The target is an acylphosphatase from a Dothideomycetes fungus, a small enzyme that hydrolyses acyl phosphates. The site is a mostly helical surface with an adjoining strand and loop, and the binder is a nanobody.

Target sequence: MTSKRISYTVKGEVQGVSFRYYTCKEARKVGVTGFVTNASDGTVQGEAQGDENAIEDFLHYLHKGPSAASVTGVEQSDMATKADENGFSQK

Starting nanobody: QVQLVESGGGLVQAGGSLRLSCAASGITISDYLMAWYRQDPGKQRALVARIRSNGDTYYDDSVKGRFTISRDNAKNTVHLQMNSLKPEDTAVYYCNAWNSRLSLFYWGQGTQVTVSS

Predicted structure:
Amino acid sequence: MTSKRISYTVKGEVQGVSFRYYTCKEARKVGVTGFVTNASDGTVQGEAQGDENAIEDFLHYLHKGPSAASVTGVEQSDMATKADENGFSQK
Amino acid sequence: QVQLVESGGGLVQAGGSLRLSCAASGITISDYLMAWYRQDPGKQRALVARIRSNGDTYYDDSVKGRFTISRDNAKNTVHLQMNSLKPEDTAVYYCNAWNSRLSLFYWGQGTQVTVSS
């Protein structure tokens, strides 16, 4: 089992819809660590780390978003893993 | 034009079984993660099960051991076998298709499942 870490950007009508709250809930459920934040350009951004299936499940959720959101795209990039990270936070 | 068309919903007694089908057109599901979601009135759509393009599955804890997701790439269909149904399983069930590489994400129209006590 090999951990991977990604950075991600969620585009669409995604701020002001509790996106960060539900993203943290989903991250904990699927077993990824990292964070989620609102960016000044109107996107939701963050980083997530976990095994391949957990990251895929997390990304699948991001494309859905909470019911009030309208996600039009999710971009991702691989990045270096971090040691000793626990939990998933809003920033 | 992409379409996901669910069928197989209906009314069933608690303890019974239903098999949902999702027929896809406009995409080749072998390249997609396929999923079933369900939604109670006034609530968020909740994940029921995922099946990855490689066949790996994931189930919500509330349905483990009772529901089985499967795919038939040759027929371009996905199924949800629902056994030991409970009134709590009453919901609209939606088929979902996702290709992460292309950022393609599609929903079906939903099929109602009603489980009577």

Numbering runs sequentially along each chain, not by an antibody scheme. The site includes target K29, N53, E56, D57, L59, H60, H63 and K64 in helices, S67 in a loop, and V74 and Q76 on a strand. Every structure and every verdict on binding here comes from prediction, not measurement. Each variant is built on the best design so far, the parent, and compared with it; substitutions are always in the binder.

R52->Y/W98->Q ranks far lower than the starting design. In the parent, CDR2 residue R52 forms salt bridges with target E56 and D57, while W98 in CDR3 lies against target E56, L59, H60 and H63. The variant has no reliable binding pose, and either the lost charge or the lost ring could be responsible.

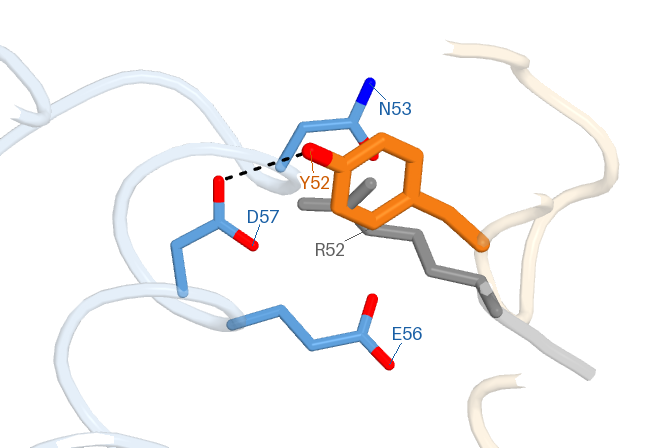
R52->Y beside target N53, E56 and D57, with the old side chain gray, the new one orange and target residues blue. The close-ups each come from a single predicted structure, whose polar contacts are dashed; the text counts only contacts that most of the models share.

For L33->H/W98->F/F105->W, the predicted effect is strongly negative. L33 in CDR1 and the two CDR3 aromatics all rest against target H60 in the parent. Reshaping three of its neighbours at once may spoil the fit, but the new complex is too uncertain to show how.

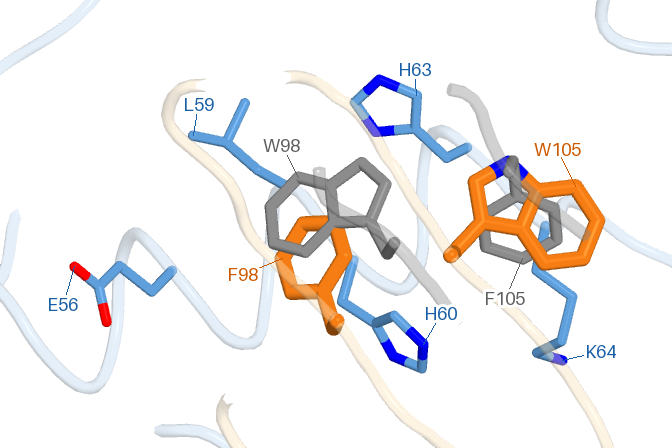
W98->F and F105->W with target E56, L59, H60, H63 and K64.

S30->R/R52->H ranks higher and becomes the parent. Binder position 30 makes no lasting contact before or after. H52 stays against target N53 and E56, and replaces the salt bridges to target E56 and D57 with hydrogen bonds. Elsewhere, binder D56 and Y58 gain packing on target N53 and V30 respectively, while binder D60 loses its salt bridge to target K29. The shorter histidine may let CDR2 settle differently, though neither substitution is tested alone.

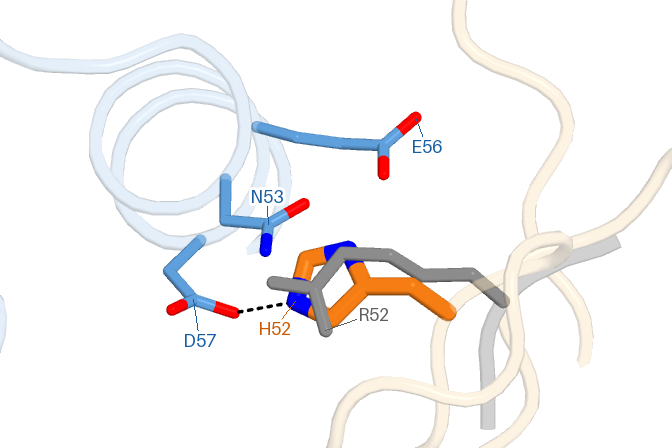
R52->H next to target N53, E56 and D57.

R50->K is predicted to be very harmful. In the parent, this CDR2 arginine pairs with target E26 and D57 and hydrogen-bonds to target H60 and the D57 backbone. Lysine keeps the charge but yields no dependable pose, suggesting that the reach and multiple hydrogen-bond donors of arginine matter here.

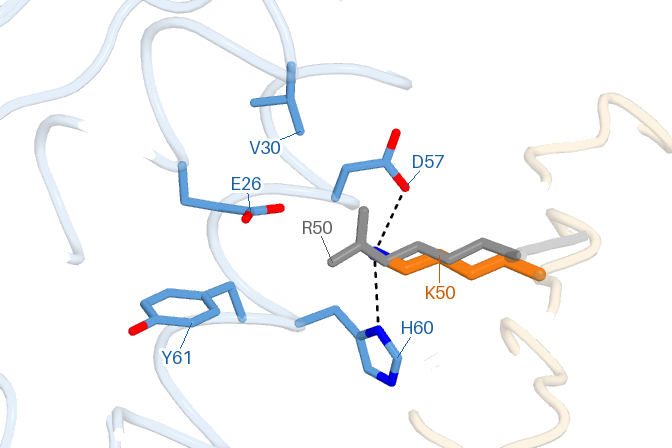
R50->K among target E26, V30, D57, H60 and Y61.

Y58->Q/N96->R/F105->N falls far below the parent. It removes two rings, Y58 from target V30 and D57, and F105 from target H60, H63 and K64. It also puts a long cation where N96 hydrogen-bonds to target H60. Any of these could explain why the binder is no longer placed with confidence.

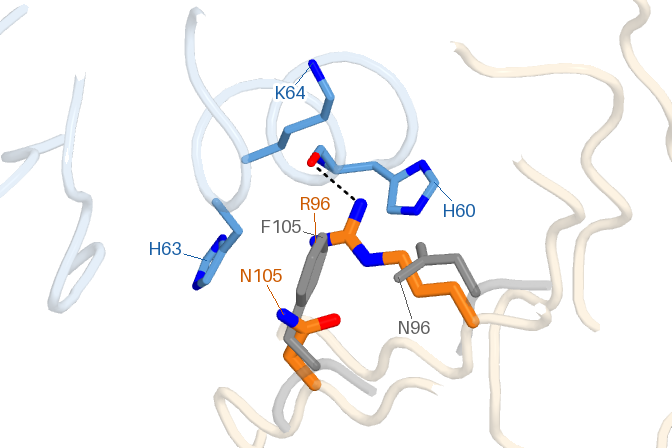
N96->R and F105->N near target H60, H63 and K64.

On its own, N96->I has a large negative predicted effect. Isoleucine's branched, nonpolar side chain cannot replace the hydrogen bond from this CDR3 asparagine to target H60. No convincing complex emerges, so a small polar residue probably suits the position.

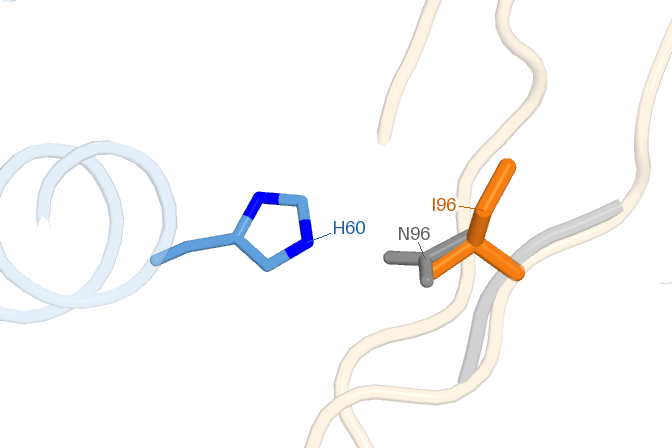
N96->I by target H60, with the variant laid onto the parent's pose.

L33->N/R50->Y also ranks far lower. Asparagine offers less nonpolar surface than the leucine that meets target E56 and H60, and tyrosine cannot form the salt bridges of R50. The pose is unresolved, which fits the earlier sensitivity of R50 without clearing L33->N.

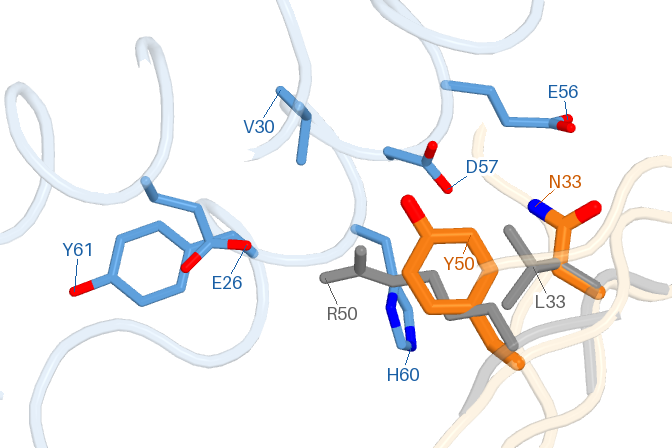
R50->Y and L33->N overlaid on the parent's pose, with target E26, V30, E56, D57, H60 and Y61.

H52->L/Y58->F/S103->L is predicted to do substantial harm. Leucine cannot make the hydrogen bonds of H52 to target E56 and D57, Y58 loses its hydroxyl, and a bulkier residue replaces S103, which only grazes target H63 and V74. A greasy side chain facing two carboxylates is a plausible cost, but there is no trustworthy pose to check.

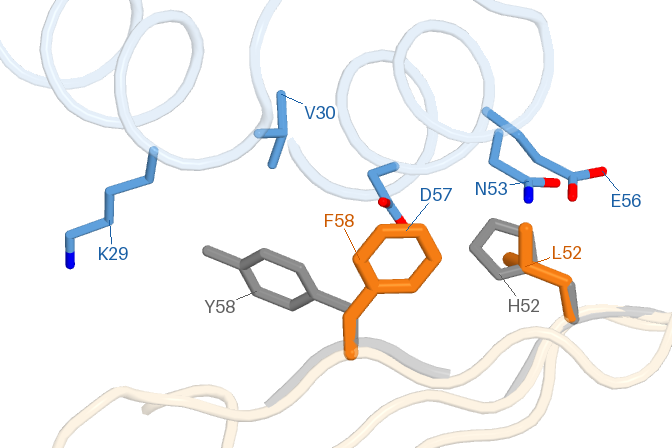
H52->L and Y58->F placed on the parent's pose, with target K29, V30, N53, E56 and D57.

With H52->L/W98->Y/F105->L, the ranking again drops sharply. The same polar group disappears from CDR2, and both CDR3 side chains covering target H60 and H63 shrink. The binding geometry is uncertain, and the three effects cannot be separated.

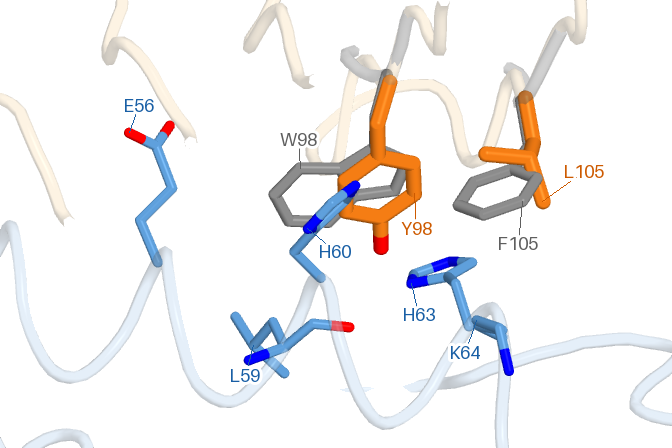
W98->Y and F105->L superimposed on the parent's pose, with target E56, L59, H60, H63 and K64.

The predicted effect of N54->A/Y58->A/S103->G is heavily negative. A58 loses the tyrosine's packing on target V30 and D57, whereas N54 and S103 have only glancing contacts to give up. Binder R50 also loses its hydrogen bonds to target H60 and the D57 backbone, although new ones link binder H52 to target N53 and the binder R45 backbone to target K64. The missing ring is the likeliest cause, but it is not isolated.

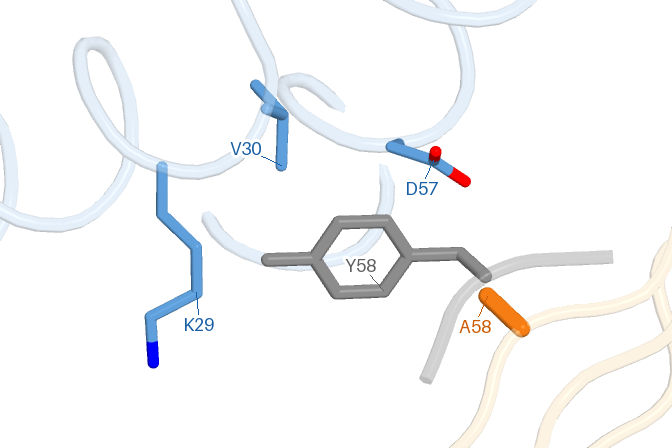
Y58->A opposite target K29, V30 and D57.

W98->F alone is predicted to be helpful and is carried forward. Phenylalanine keeps the packing on target L59, H60 and H63, while giving up contact with target E56 and the hydrogen bond to H63. CDR3 gains hydrogen bonds to the strand, from the binder S100 backbone to target Q76 and from binder S103 to the target V74 backbone. The smaller ring may let the loop approach more closely. Its earlier poor showing therefore probably reflects the accompanying substitutions or the different parent.

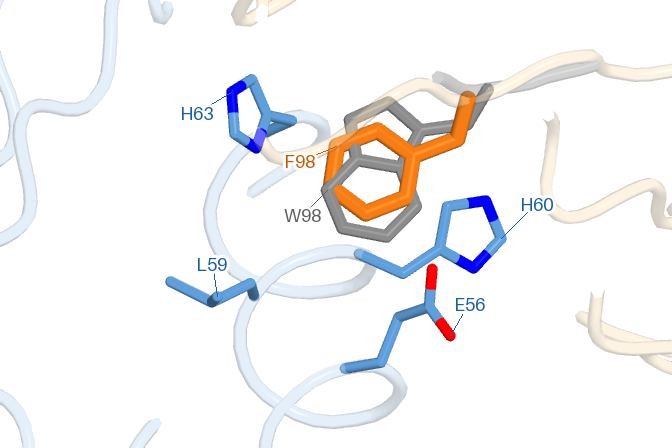
W98->F against target E56, L59, H60 and H63.

L33->H/Y58->V ranks far below this new parent. H33 gains a hydrogen bond to target E56 but loses the leucine's contact with target H60. V58 only brushes target D57, whereas the parent's tyrosine now lies on target K29 and V30. Binder Y37 also stops packing on target H60. New contacts, including those of binder S100 with target E56 and L59, apparently do not compensate.

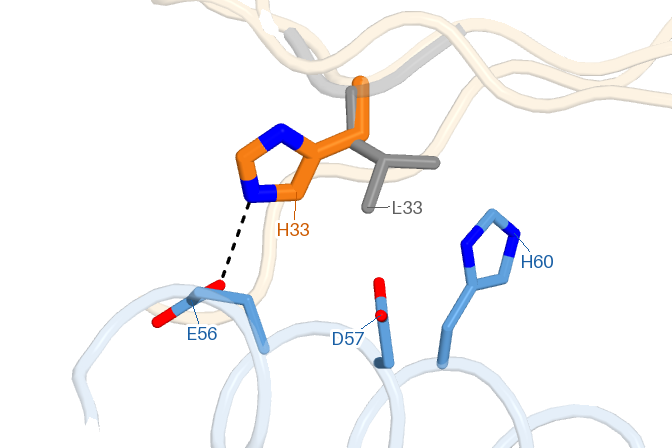
L33->H with target E56, D57 and H60.

L33->F/N54->S/Y58->M is predicted to be very harmful too. F33 retains packing on target E56 and H60 and adds D57, while binder R50 loses its own packing on that aspartate. Neither S54 nor M58 holds a steady contact. Crowding by the new ring and loss of the tyrosine are both possible explanations.

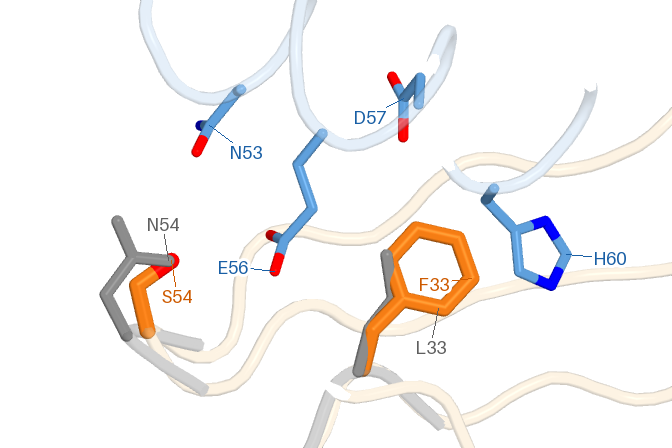
L33->F and N54->S near target N53, E56, D57 and H60.

N54->S by itself is predicted to be harmless, ranking about level with the parent, which is retained. Both side chains merely skim target N53. This points to L33->F, Y58->M or both as the source of the preceding drop.

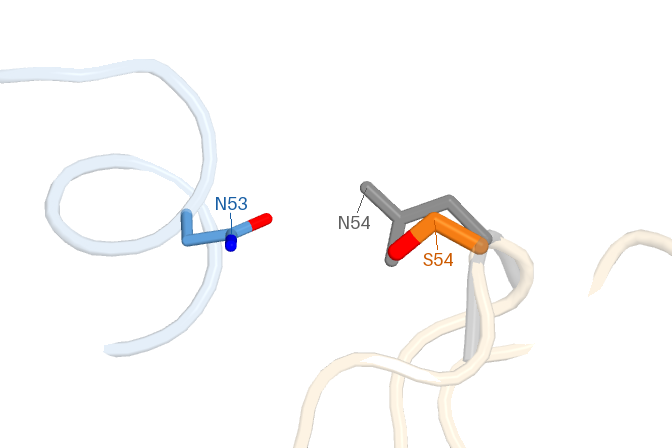
N54->S beside target N53.

L33->R/F98->M has a strongly negative predicted effect. A long, charged side chain replaces the leucine resting on target E56 and H60, and flexible methionine replaces the flat ring over target L59, H60 and H63. Either could disturb the fit around target H60, though the variant gives no firm pose to confirm it.

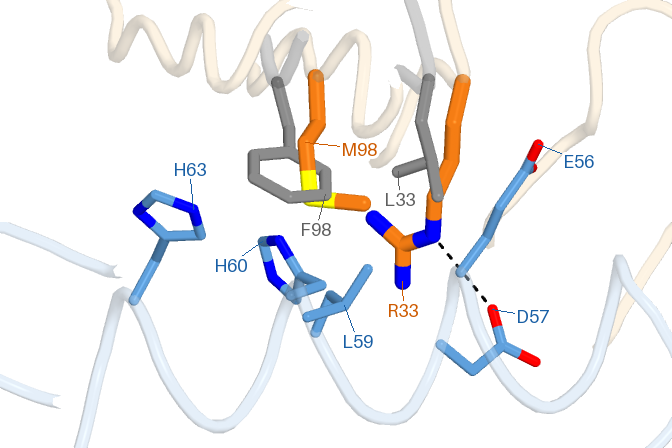
F98->M and L33->R with target E56, D57, L59, H60 and H63.

H52->R/G55->D/D56->E has a positive predicted effect and becomes the parent. R52 restores the salt bridges to target E56 and D57 and hydrogen-bonds to the target N53 backbone. Binder D55 makes no stable contact, and binder E56 only grazes target N53, to which the aspartate hydrogen-bonds in the parent. Binder R50 loses its salt bridge to target E26 and its packing and backbone hydrogen bond with target D57, so those contacts appear dispensable here. Since an earlier gain involves removing R52, its value may depend on context, perhaps on the acidic neighbours arriving with it.

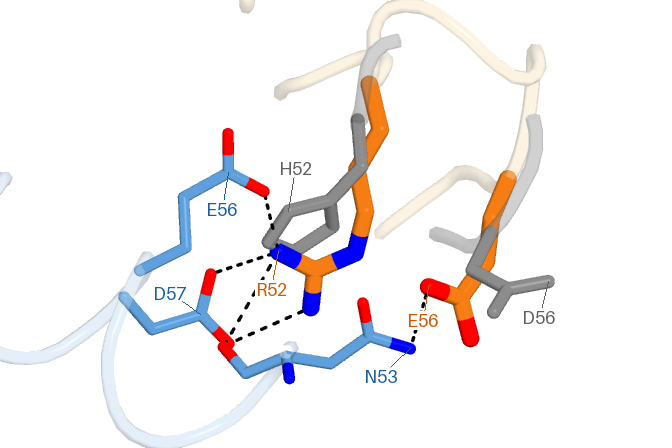
Binder H52->R and D56->E facing target N53, E56 and D57.

R52->A/F98->N ranks much lower. Alanine cannot pair with target E56 and D57, and asparagine lacks the ring that covers target L59, H60 and H63. Stripping both patches together probably explains the absence of a credible pose.

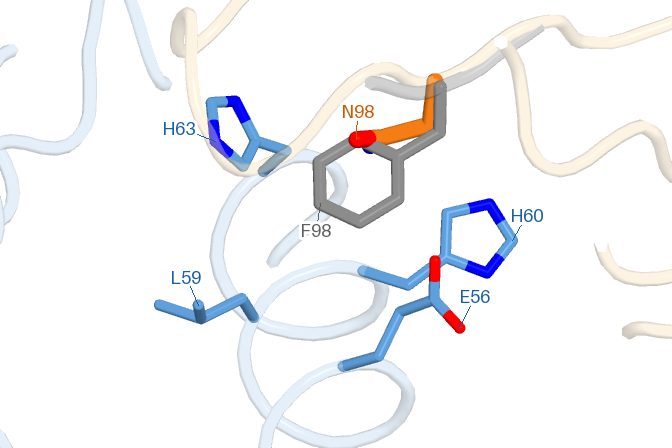
F98->N laid onto the parent's pose, with target E56, L59, H60 and H63.

The best design overall is the H52->R/G55->D/D56->E variant. Relative to the starting nanobody it carries S30->R/G55->D/D56->E/W98->F, with position 52 back at arginine. It ranks far higher than the start, and its interface is predicted with confidence.

Final nanobody: QVQLVESGGGLVQAGGSLRLSCAASGITIRDYLMAWYRQDPGKQRALVARIRSNDETYYDDSVKGRFTISRDNAKNTVHLQMNSLKPEDTAVYYCNAFNSRLSLFYWGQGTQVTVSS

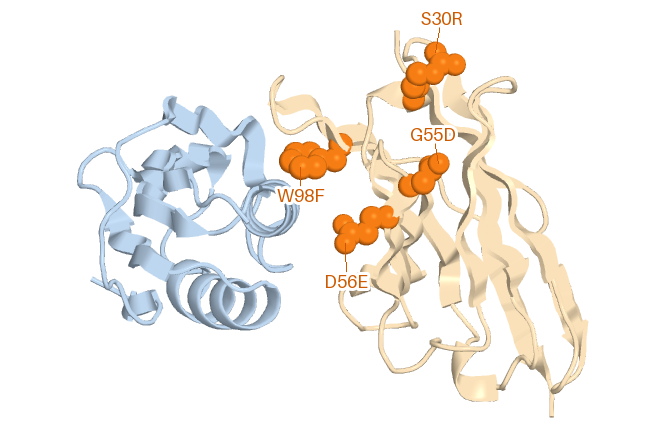
The whole final complex, with the target pale blue, the binder pale orange and the side chains that differ from the start as orange spheres.

The predictions favor a binder that surrounds target H60 and answers the acidic pair E56 and D57 on the same helix. Binder F98 and F105 lay rings over target H60 and H63, with phenylalanine preferred to tryptophan at 98. Binder N96 and framework Y37 supply hydrogen bonds to target H60, and binder L33 adds compact nonpolar packing. Opposite the acids, binder position 50 needs arginine, and position 52 suits a hydrogen-bond donor, arginine or histidine depending on context. Around the edge, hydrogen bonds join binder Y58 to target K29, binder S100 and S103 to the target strand, and binder Q44 and R45 to target S67 and K64.

The clearest things to avoid, each predicted to be very harmful alone, are lysine at binder position 50 and isoleucine at 96. Every variant that replaces L33, Y58 or F105, puts leucine, alanine or tyrosine at 52, or removes the ring at 98 also ranks far lower, although those substitutions appear only in combination, so their individual costs are uncertain. Binder position 54 hardly engages the target and tolerates serine.